The target was a protein from Rufibacter radiotolerans that contains a secretion system C-terminal sorting domain, and the sequence used may represent only one domain of it. The binding site lay across β-strands and neighbouring loops, and included hydrophobic, polar and basic side chains.

Target sequence: MKSEVKSLKTESIKSEERAVAYPVPFYDKATIEFTVEQSGKYVINLYDMNGELVREVKSGTAKAGEKNIVELDGKDLADGMYVARILSSTGKKSIKLLKRR

The binder was a 123-residue nanobody (VHH) with this starting sequence: QVQLQESGGGLVQAGGSLRVSCAASGRISDFYAMAWFRQAPGKEREFLAAMTRDGTTKYGDSVRGRFTISRDYAKNSVDLQLDGLRPEDTAVYYCAANSDFYFGVFDDIYDYWGQGTQVTVSS

Backbone model:
Amino acid sequence: MKSEVKSLKTESIKSEERAVAYPVPFYDKATIEFTVEQSGKYVINLYDMNGELVREVKSGTAKAGEKNIVELDGKDLADGMYVARILSSTGKKSIKLLKRR
Amino acid sequence: QVQLQESGGGLVQAGGSLRVSCAASGRISDFYAMAWFRQAPGKEREFLAAMTRDGTTKYGDSVRGRFTISRDYAKNSVDLQLDGLRPEDTAVYYCAANSDFYFGVFDDIYDYWGQGTQVTVSS
Repeated sequence: MKSEVKSLKTESIKSEERAVAYPVPFYDKATIEFTVEQSGKYVINLYDMNGELVREVKSGTAKAGEKNIVELDGKDLADGMYVARILSSTGKKSIKLLKRR
Repeated sequence: QVQLQESGGGLVQAGGSLRVSCAASGRISDFYAMAWFRQAPGKEREFLAAMTRDGTTKYGDSVRGRFTISRDYAKNSVDLQLDGLRPEDTAVYYCAANSDFYFGVFDDIYDYWGQGTQVTVSS
């Protein structure tokens, strides 16, 4: 049996980690939007379908609950599937991407 | 509600073979990709193999040449043939699937998971 799934609740400010990327597919660039549950440092790395790191897309500091918008310049990427992984103080989130020319 | 159920696990001697199967409650053709992972006690979940609806396959480095993924539309299953088994292959083997366009080695890209089947390889 898979481990249990539980909703988590924060003490003071209810914020959810959300992440989306668009467009799907993308040609020259994609936009990554995300929020974090707790303020802190983050990094966004792009991986190919083999799990190999392609590049660090961006790193910085994010405030809980605020929308962050990051652009991925994909002009030099080969067509195919990619995963952007957002690593923050509270965990990681994967976003699927599809590059087309 | 899609459910995946693994079967075919068991005890086998080193050098032996097993076939594990993943049956789906819905049609396996509705998934873009199906995959097999395993997890031994105290270790992270490890990618083993994946197959797309179009038949594209990918294998993890540790099992390349020994494991073969295949599907059987008549049985509505995706199978993993485990050959040349070693004691270090002892783990719970999990089936996973997703319905969008993605296919890869990261476990968190797969939306649907089975409960696992135990494979134990004795020396």

Residues are numbered sequentially along each chain, not by an antibody scheme. All structures and effects on binding were computed rather than measured, and may be mistaken. Every substitution was made in the binder, and each design was compared with the parent sequence, meaning the best one obtained up to that point.

Design 1 was Tyr32→Phe + Phe106→Tyr. Tyr32, in CDR1, rested against target Met81, while Phe106, in CDR3, contacted target Tyr47, Gly51, Val83 and Arg85. Predicted binding was much weaker, and the nanobody could not be placed reliably. A hydroxyl was removed from one ring and added to the other, and either change could have been responsible.

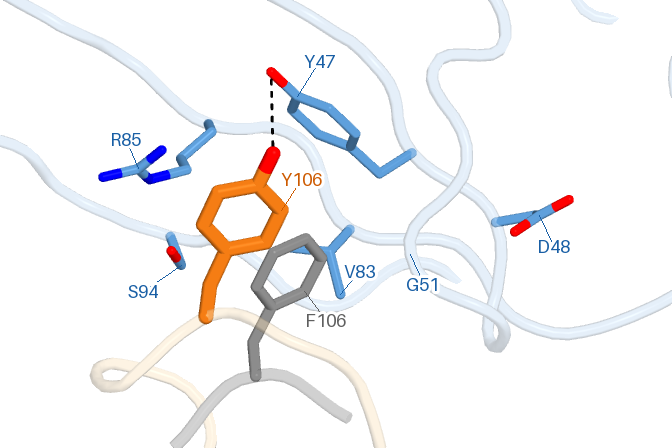
Phe106→Tyr is shown near target Tyr47, Gly51, Val83 and Arg85, with the old side chain in gray, the new one in orange and target residues in blue. Here and below, any dashes link polar atoms that lie close in one sampled model; the text goes by what most predictions agree on, which may be fewer bonds.

Design 2 combined Tyr32→Ile + Asp108→Pro. Tyr32 touched target Met81, and Asp108 of CDR3 formed a salt bridge with target Arg85 and a hydrogen bond to target Ser94. The pair greatly weakened predicted binding and left the pose uncertain. Proline cannot supply the interactions of a carboxylate and may have distorted the loop, although its effect was not separated from that of the isoleucine.

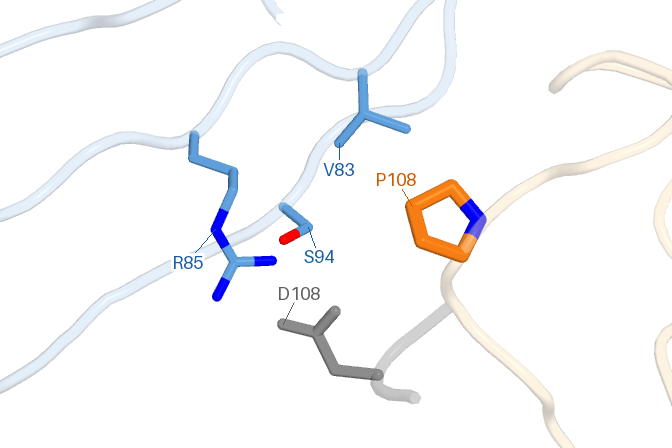
Asp108→Pro is overlaid on the parent pose beside target Val83, Arg85 and Ser94.

In design 3, Asp108→Glu lengthened the acidic side chain that engaged target Arg85 and Ser94. Predicted binding was weaker, with no dependable model of the new contacts. Since the charge was conserved, the extra methylene may have fitted poorly in the loop as it then stood.

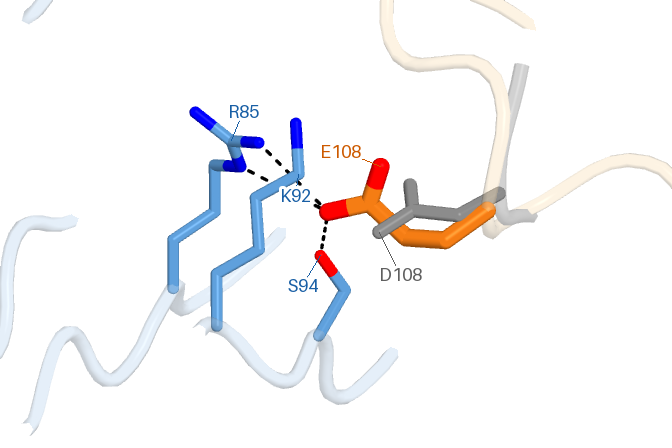
Asp108→Glu is shown with target Arg85, Lys92 and Ser94.

Design 4 altered two CDR3 aromatics through Tyr102→Glu + Phe106→His. Tyr102 lay against target Met81, Lys96 and Leu97, and Phe106 against target Tyr47, Gly51, Val83 and Arg85. Binding was predicted to be far weaker, and no clear pose emerged. Both replacements were more polar, so either may have been a poor cover for the surface around target Met81 and Val83.

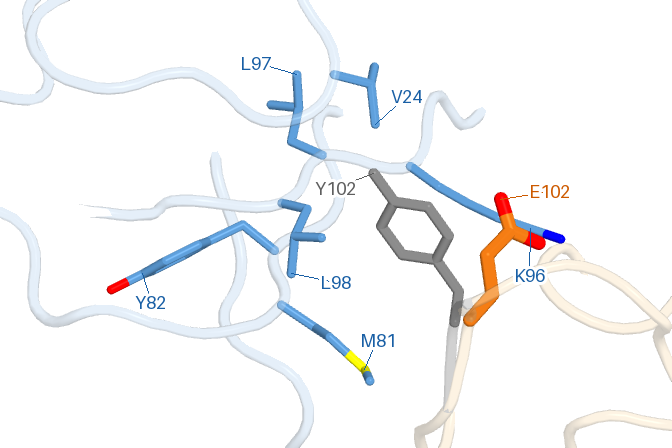
Tyr102→Glu is superimposed on the parent pose near target Met81, Lys96 and Leu97.

Design 5 carried Lys58→Thr + Tyr102→Leu. Lys58, in CDR2, touched and hydrogen-bonded to target Asn50, while Tyr102 contacted target Met81, Lys96 and Leu97. The result was much weaker predicted binding, without a trustworthy complex. Threonine may have been too short to reach its partner, or leucine a poor substitute for a flat ring.

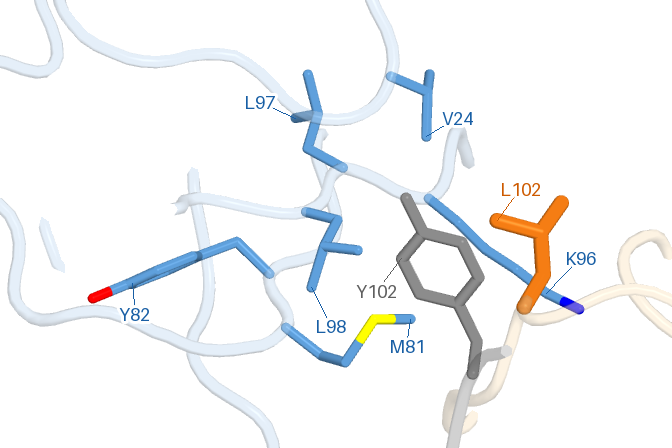
Tyr102→Leu is shown among target Val24, Met81, Lys96 and Leu97.

Design 6 introduced Asp100→Trp in CDR3, where the aspartate leaned on target Lys96 and formed a salt bridge with it. Predicted binding became weaker, and the position of the tryptophan could not be established. Loss of the charge pair was a plausible cause, as was the added bulk.

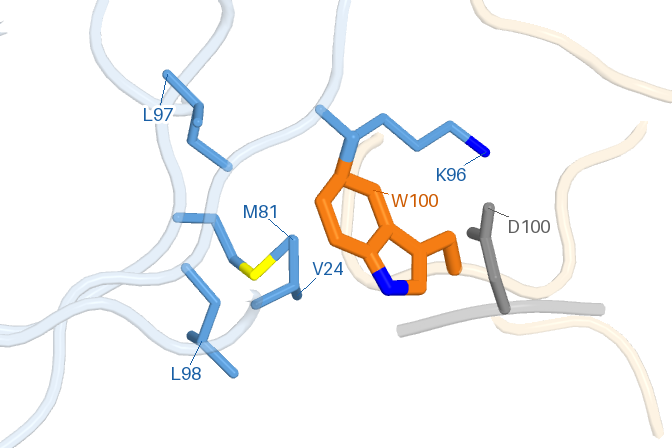
Asp100→Trp is shown with target Val24, Met81, Lys96 and Leu98.

Design 7, still made from the starting sequence, was Asn98→Asp. This CDR3 asparagine only grazed target Lys96. Predicted binding was stronger, and the design became the parent sequence. Asp98 formed a salt bridge with target Lys96, and the pose shifted, bringing binder Lys58 against target Met49 and binder Ile109 against target Val83 and Ile95. Aspartate is nearly the same size as asparagine, so it probably added a complementary charge beside the lysine without crowding it.

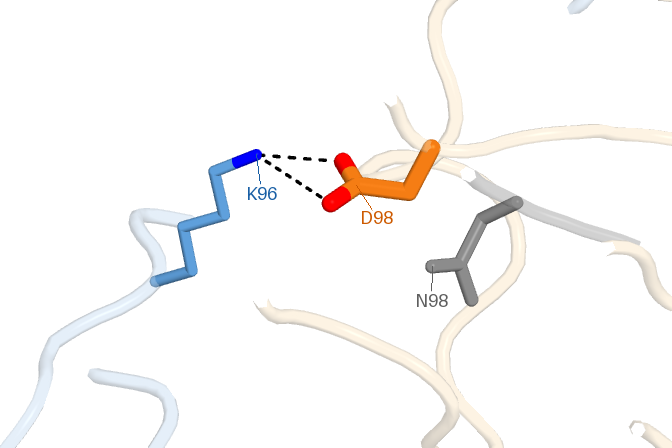
Asn98→Asp is shown beside target Lys96.

With Asp98 carried forward, design 8 added Ile109→Glu. In the new parent sequence, this CDR3 isoleucine sat against target Val83, Ser94, Ile95 and Lys96. Predicted binding was far weaker, and the binding geometry was unresolved. Being near the lysine was apparently not enough to favor an acid, perhaps because a carboxylate here would have to shed water to lie against nonpolar atoms.

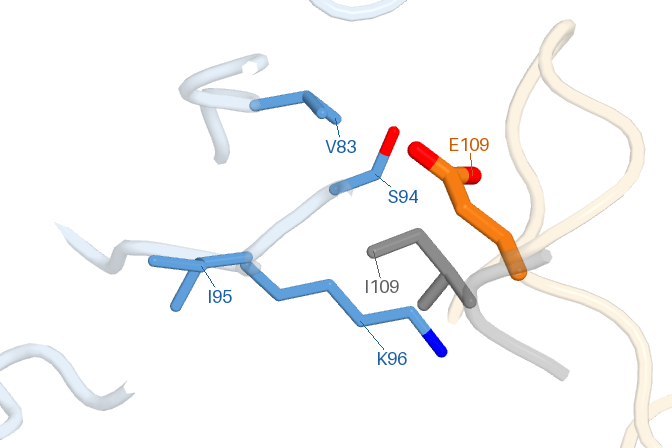
Ile109→Glu is shown with target Val83, Ser94, Ile95 and Lys96.

Design 9 made the substitution Phe103→Arg at a CDR3 ring that spanned target Met49 and Met81. It gave much weaker predicted binding and no reliable placement. Flexible methionine side chains fit well around aromatic rings, and arginine probably sacrificed that fit while bringing positive charge to an already basic site.

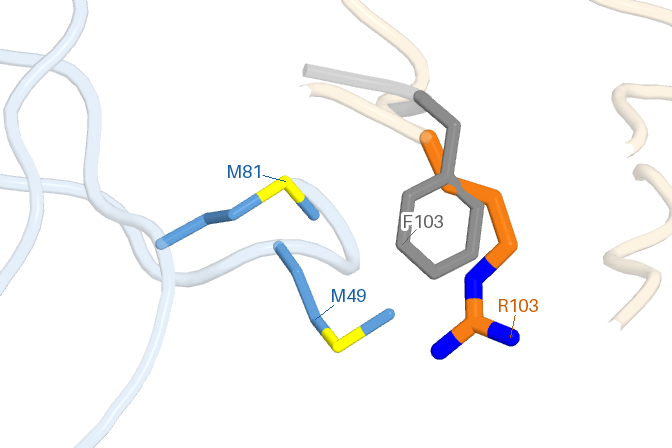
Phe103→Arg is laid onto the parent pose next to target Met49 and Met81.

Design 10 was Phe101→Asn + Tyr102→Phe. In CDR3, Phe101 nestled among target Val24, Met81, Lys96, Leu97 and Leu98, and Tyr102 now contacted target Met81, Val83 and Lys96. Predicted binding weakened sharply. Asn101 merely brushed target Met81, whereas Phe102 kept target Met81 and Lys96 but lost Val83. In the shifted pose, binder Lys58, Phe103 and Ile109 drew away from target Met49, Met81 and Ser94, respectively. Backbone-mediated hydrogen bonds appeared between binder Asp108 and target Ser94 and between binder Ile109 and target Lys96, but did not compensate. The contacts suggested that losing the Phe101 ring mattered, although neither substitution was tested alone.

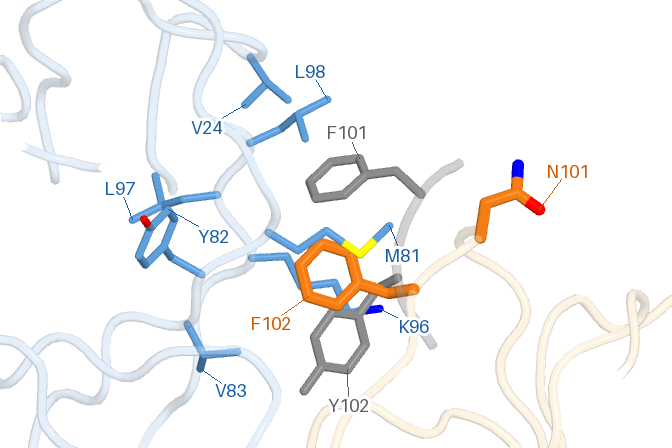
Phe101→Asn + Tyr102→Phe is shown with target Val24, Met81, Val83, Lys96, Leu97 and Leu98.

Design 11 paired Tyr102→Arg + Phe106→Gln. The tyrosine covered target Met81, Val83 and Lys96, and the phenylalanine met target Tyr47, Gly51, Val83 and Arg85. Much weaker binding was predicted, and the model did not settle on a pose. As in design 4, polar residues at these positions probably cost hydrophobic contact, and target Lys96 may also have repelled the arginine.

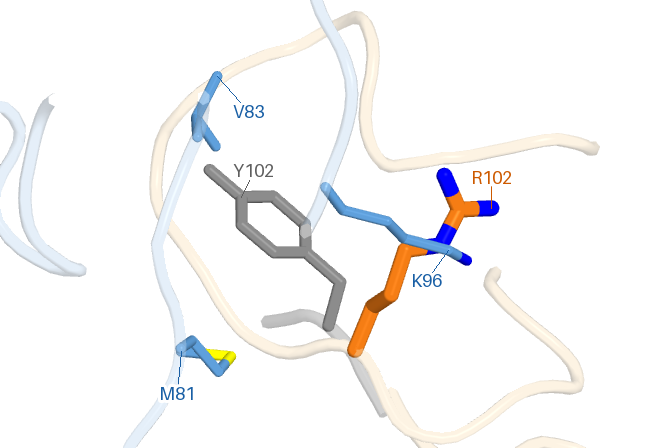
Tyr102→Arg is overlaid on the parent pose with target Met81, Val83 and Lys96.

In design 12, Tyr102→Ile alone replaced the ring lying on target Met81, Val83 and Lys96. Predicted binding was much weaker, and new contacts could not be assigned with confidence. Hydrophobicity thus seemed insufficient at this position, where a short, β-branched side chain lacks the reach, flat face and hydroxyl of tyrosine.

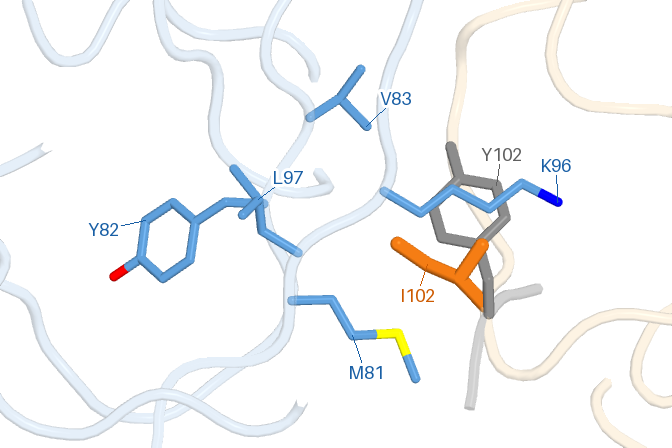
Tyr102→Ile is shown near target Met81, Val83, Lys96 and Leu97.

Design 13 combined Phe106→Leu + Asp108→Glu. Phe106 contacted target Tyr47, Gly51, Val83 and Arg85, and Asp108 bonded to target Arg85 and Ser94. Together the substitutions gave stronger predicted binding, and both joined Asp98 in the parent sequence. Leu106 touched only target Gly51 and Val83. Glu108 formed salt bridges with target Arg85 and Lys92, and lay against target Ser94 while keeping the hydrogen bond to it. The pose shifted, restoring a main-chain hydrogen bond between binder Val105 and target Met49 that had been present at the start.

Asp108→Glu alone had weakened predicted binding in design 3, so the longer acid was not an advantage in every setting. The smaller leucine may have let the loop settle where glutamate could reach both basic residues. However, binder Asp98 was also present this time, and the gain could not be assigned to either substitution.

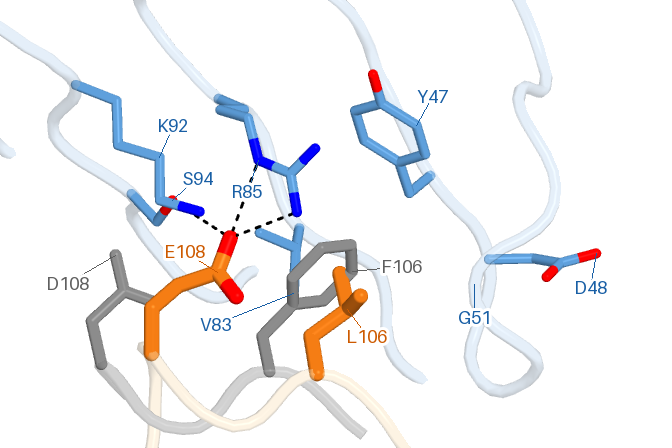
Phe106→Leu + Asp108→Glu is shown with target Tyr47, Gly51, Val83, Arg85, Lys92 and Ser94.

Design 14 applied Gly104→Ala to a CDR3 residue that made only glancing contact with target Met49 and Met81. Predicted binding was far weaker, and no credible pose was obtained. The sparse contacts did not explain so large an effect. The loop may have needed a backbone conformation that favors glycine, or lacked room for a methyl group.

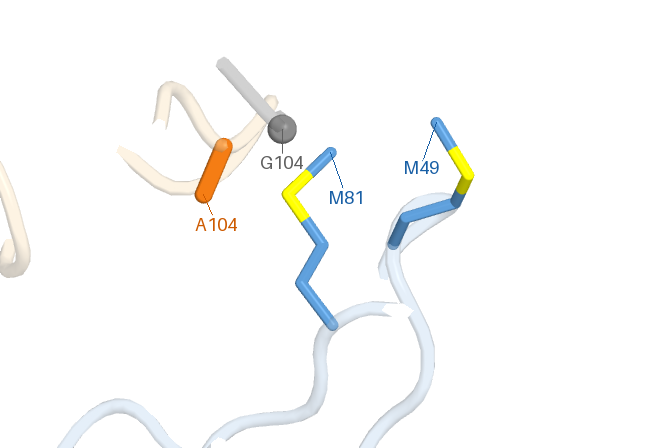
Gly104→Ala is superimposed on the parent pose beside target Met49 and Met81.

Design 15, Phe103→Val, changed the ring that rested on target Met49 and Met81. This made predicted binding much weaker. Val103 still reached target Met81 but not Met49, and binder Phe101 lost its own contact with target Met81. Taken with design 9, the result suggested that a large nonpolar side chain was needed to span the methionines and support the neighbouring packing.

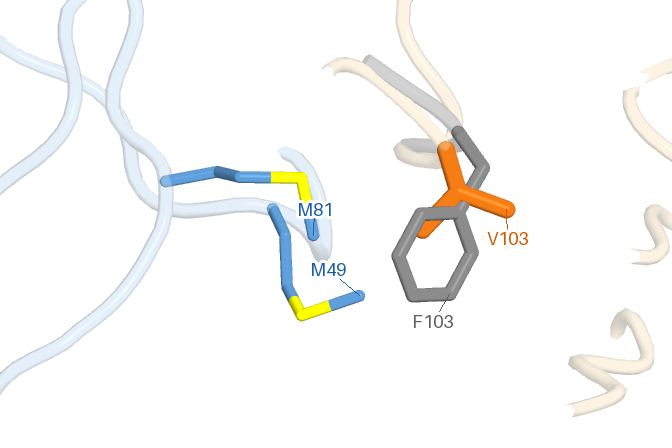
Phe103→Val is shown with target Met49 and Met81.

Design 16 carried Leu106→Ile + Ile109→Gln. Leu106 lay on target Gly51 and Val83, and Ile109 on target Val83, Ser94 and Lys96. Binding was predicted to be much weaker, with the complex poorly defined. Both residues bordered target Val83, whose coverage could have suffered from β-branching at binder position 106, a polar amide at 109, or both.

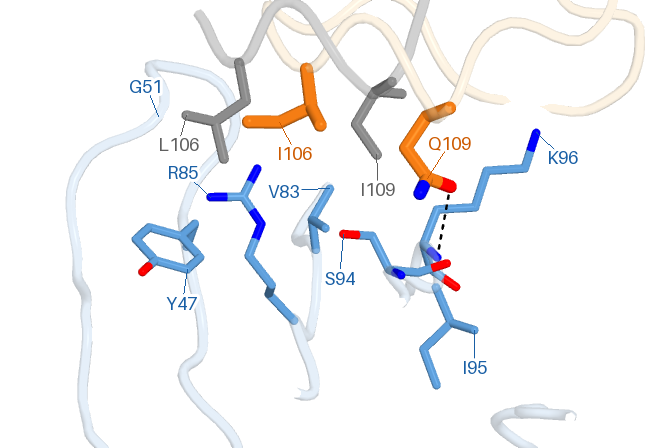
Leu106→Ile + Ile109→Gln is shown near target Gly51, Val83, Ser94 and Lys96.

Design 17 was Val105→Ser. This CDR3 valine touched target Met49 and Asn50, and its backbone hydrogen-bonded to that of Met49. Predicted binding weakened greatly, and the orientation of the nanobody was left in doubt. Serine can make the same backbone bond in principle, so the valine side chain probably contributed through packing or by holding the main chain in a suitable shape.

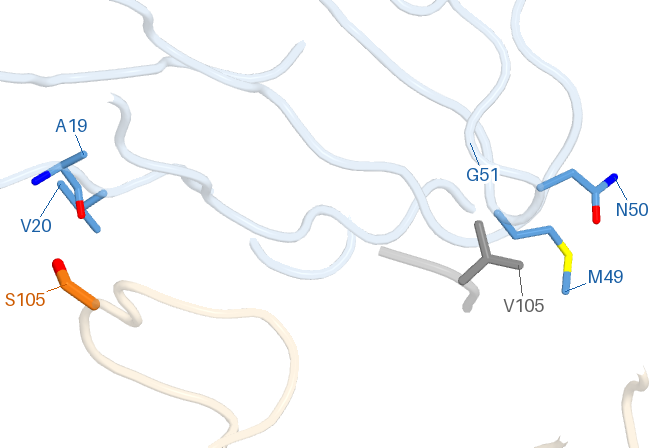
Val105→Ser is laid onto the parent pose near target Met49, Asn50 and Gly51.

Design 18 exchanged isomers through Leu106→Ile + Ile109→Leu. The leucine had contacted target Gly51 and Val83, and the isoleucine target Val83, Ser94 and Lys96. Predicted binding was much weaker, and no dependable pose was found. Because size and hydrophobicity were essentially conserved, the location of the branch probably mattered. Ile106 was shared with design 16 but was never tested alone.

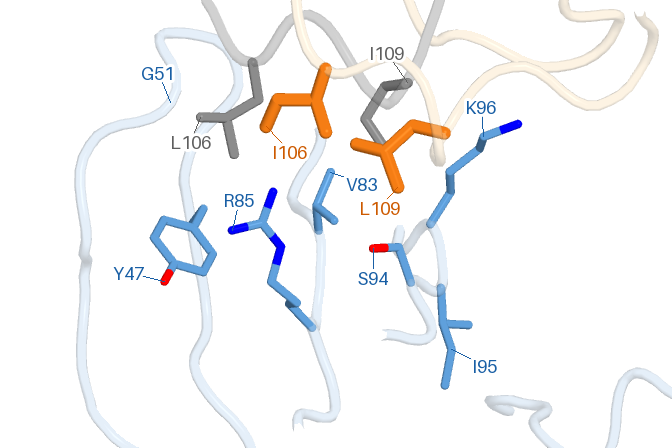
Leu106→Ile + Ile109→Leu is shown with target Gly51, Val83, Ser94 and Lys96.

Design 13 was the best overall, differing from the start by Asn98→Asp + Phe106→Leu + Asp108→Glu. Its predicted binding was much stronger than that of the starting nanobody, and its interface was modelled with moderate confidence.

Final sequence: QVQLQESGGGLVQAGGSLRVSCAASGRISDFYAMAWFRQAPGKEREFLAAMTRDGTTKYGDSVRGRFTISRDYAKNSVDLQLDGLRPEDTAVYYCAADSDFYFGVLDEIYDYWGQGTQVTVSS

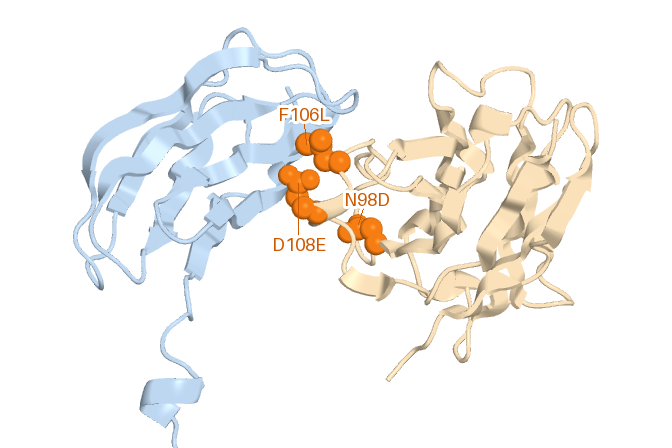
The whole final complex is shown with the target in pale blue, the binder in pale orange and the side chains that differ from the start as orange spheres.

Overall, the predictions favored a CDR3 that covered the target's nonpolar surface closely and placed acids beside its basic residues. Binder Phe101, Tyr102 and Phe103 supplied aromatic rings around target Met81, with Phe103 extending to target Met49. Binder Val105 added packing and a backbone hydrogen bond at target Met49, while Leu106 and Ile109 provided aliphatic cover for target Val83. Among the acids, binder Asp98 and Asp100 paired with target Lys96, and binder Glu108, in the company of Leu106 and Asp98, paired with target Arg85 and Lys92. Outside CDR3, binder Lys58 touched target Met49 and hydrogen-bonded to target Asn50.

The predictions disfavored charged or polar residues at binder positions 103, 105 and 109, smaller aliphatic residues in place of the rings at 102 and 103, and tryptophan in place of the acid at 100. Even alanine at 104 and the exchange of isomers at 106 and 109 were poorly tolerated. The favored binder therefore kept the shape of its hydrophobic loop and carried negative charge where it could reach a target lysine or arginine without displacing that packing.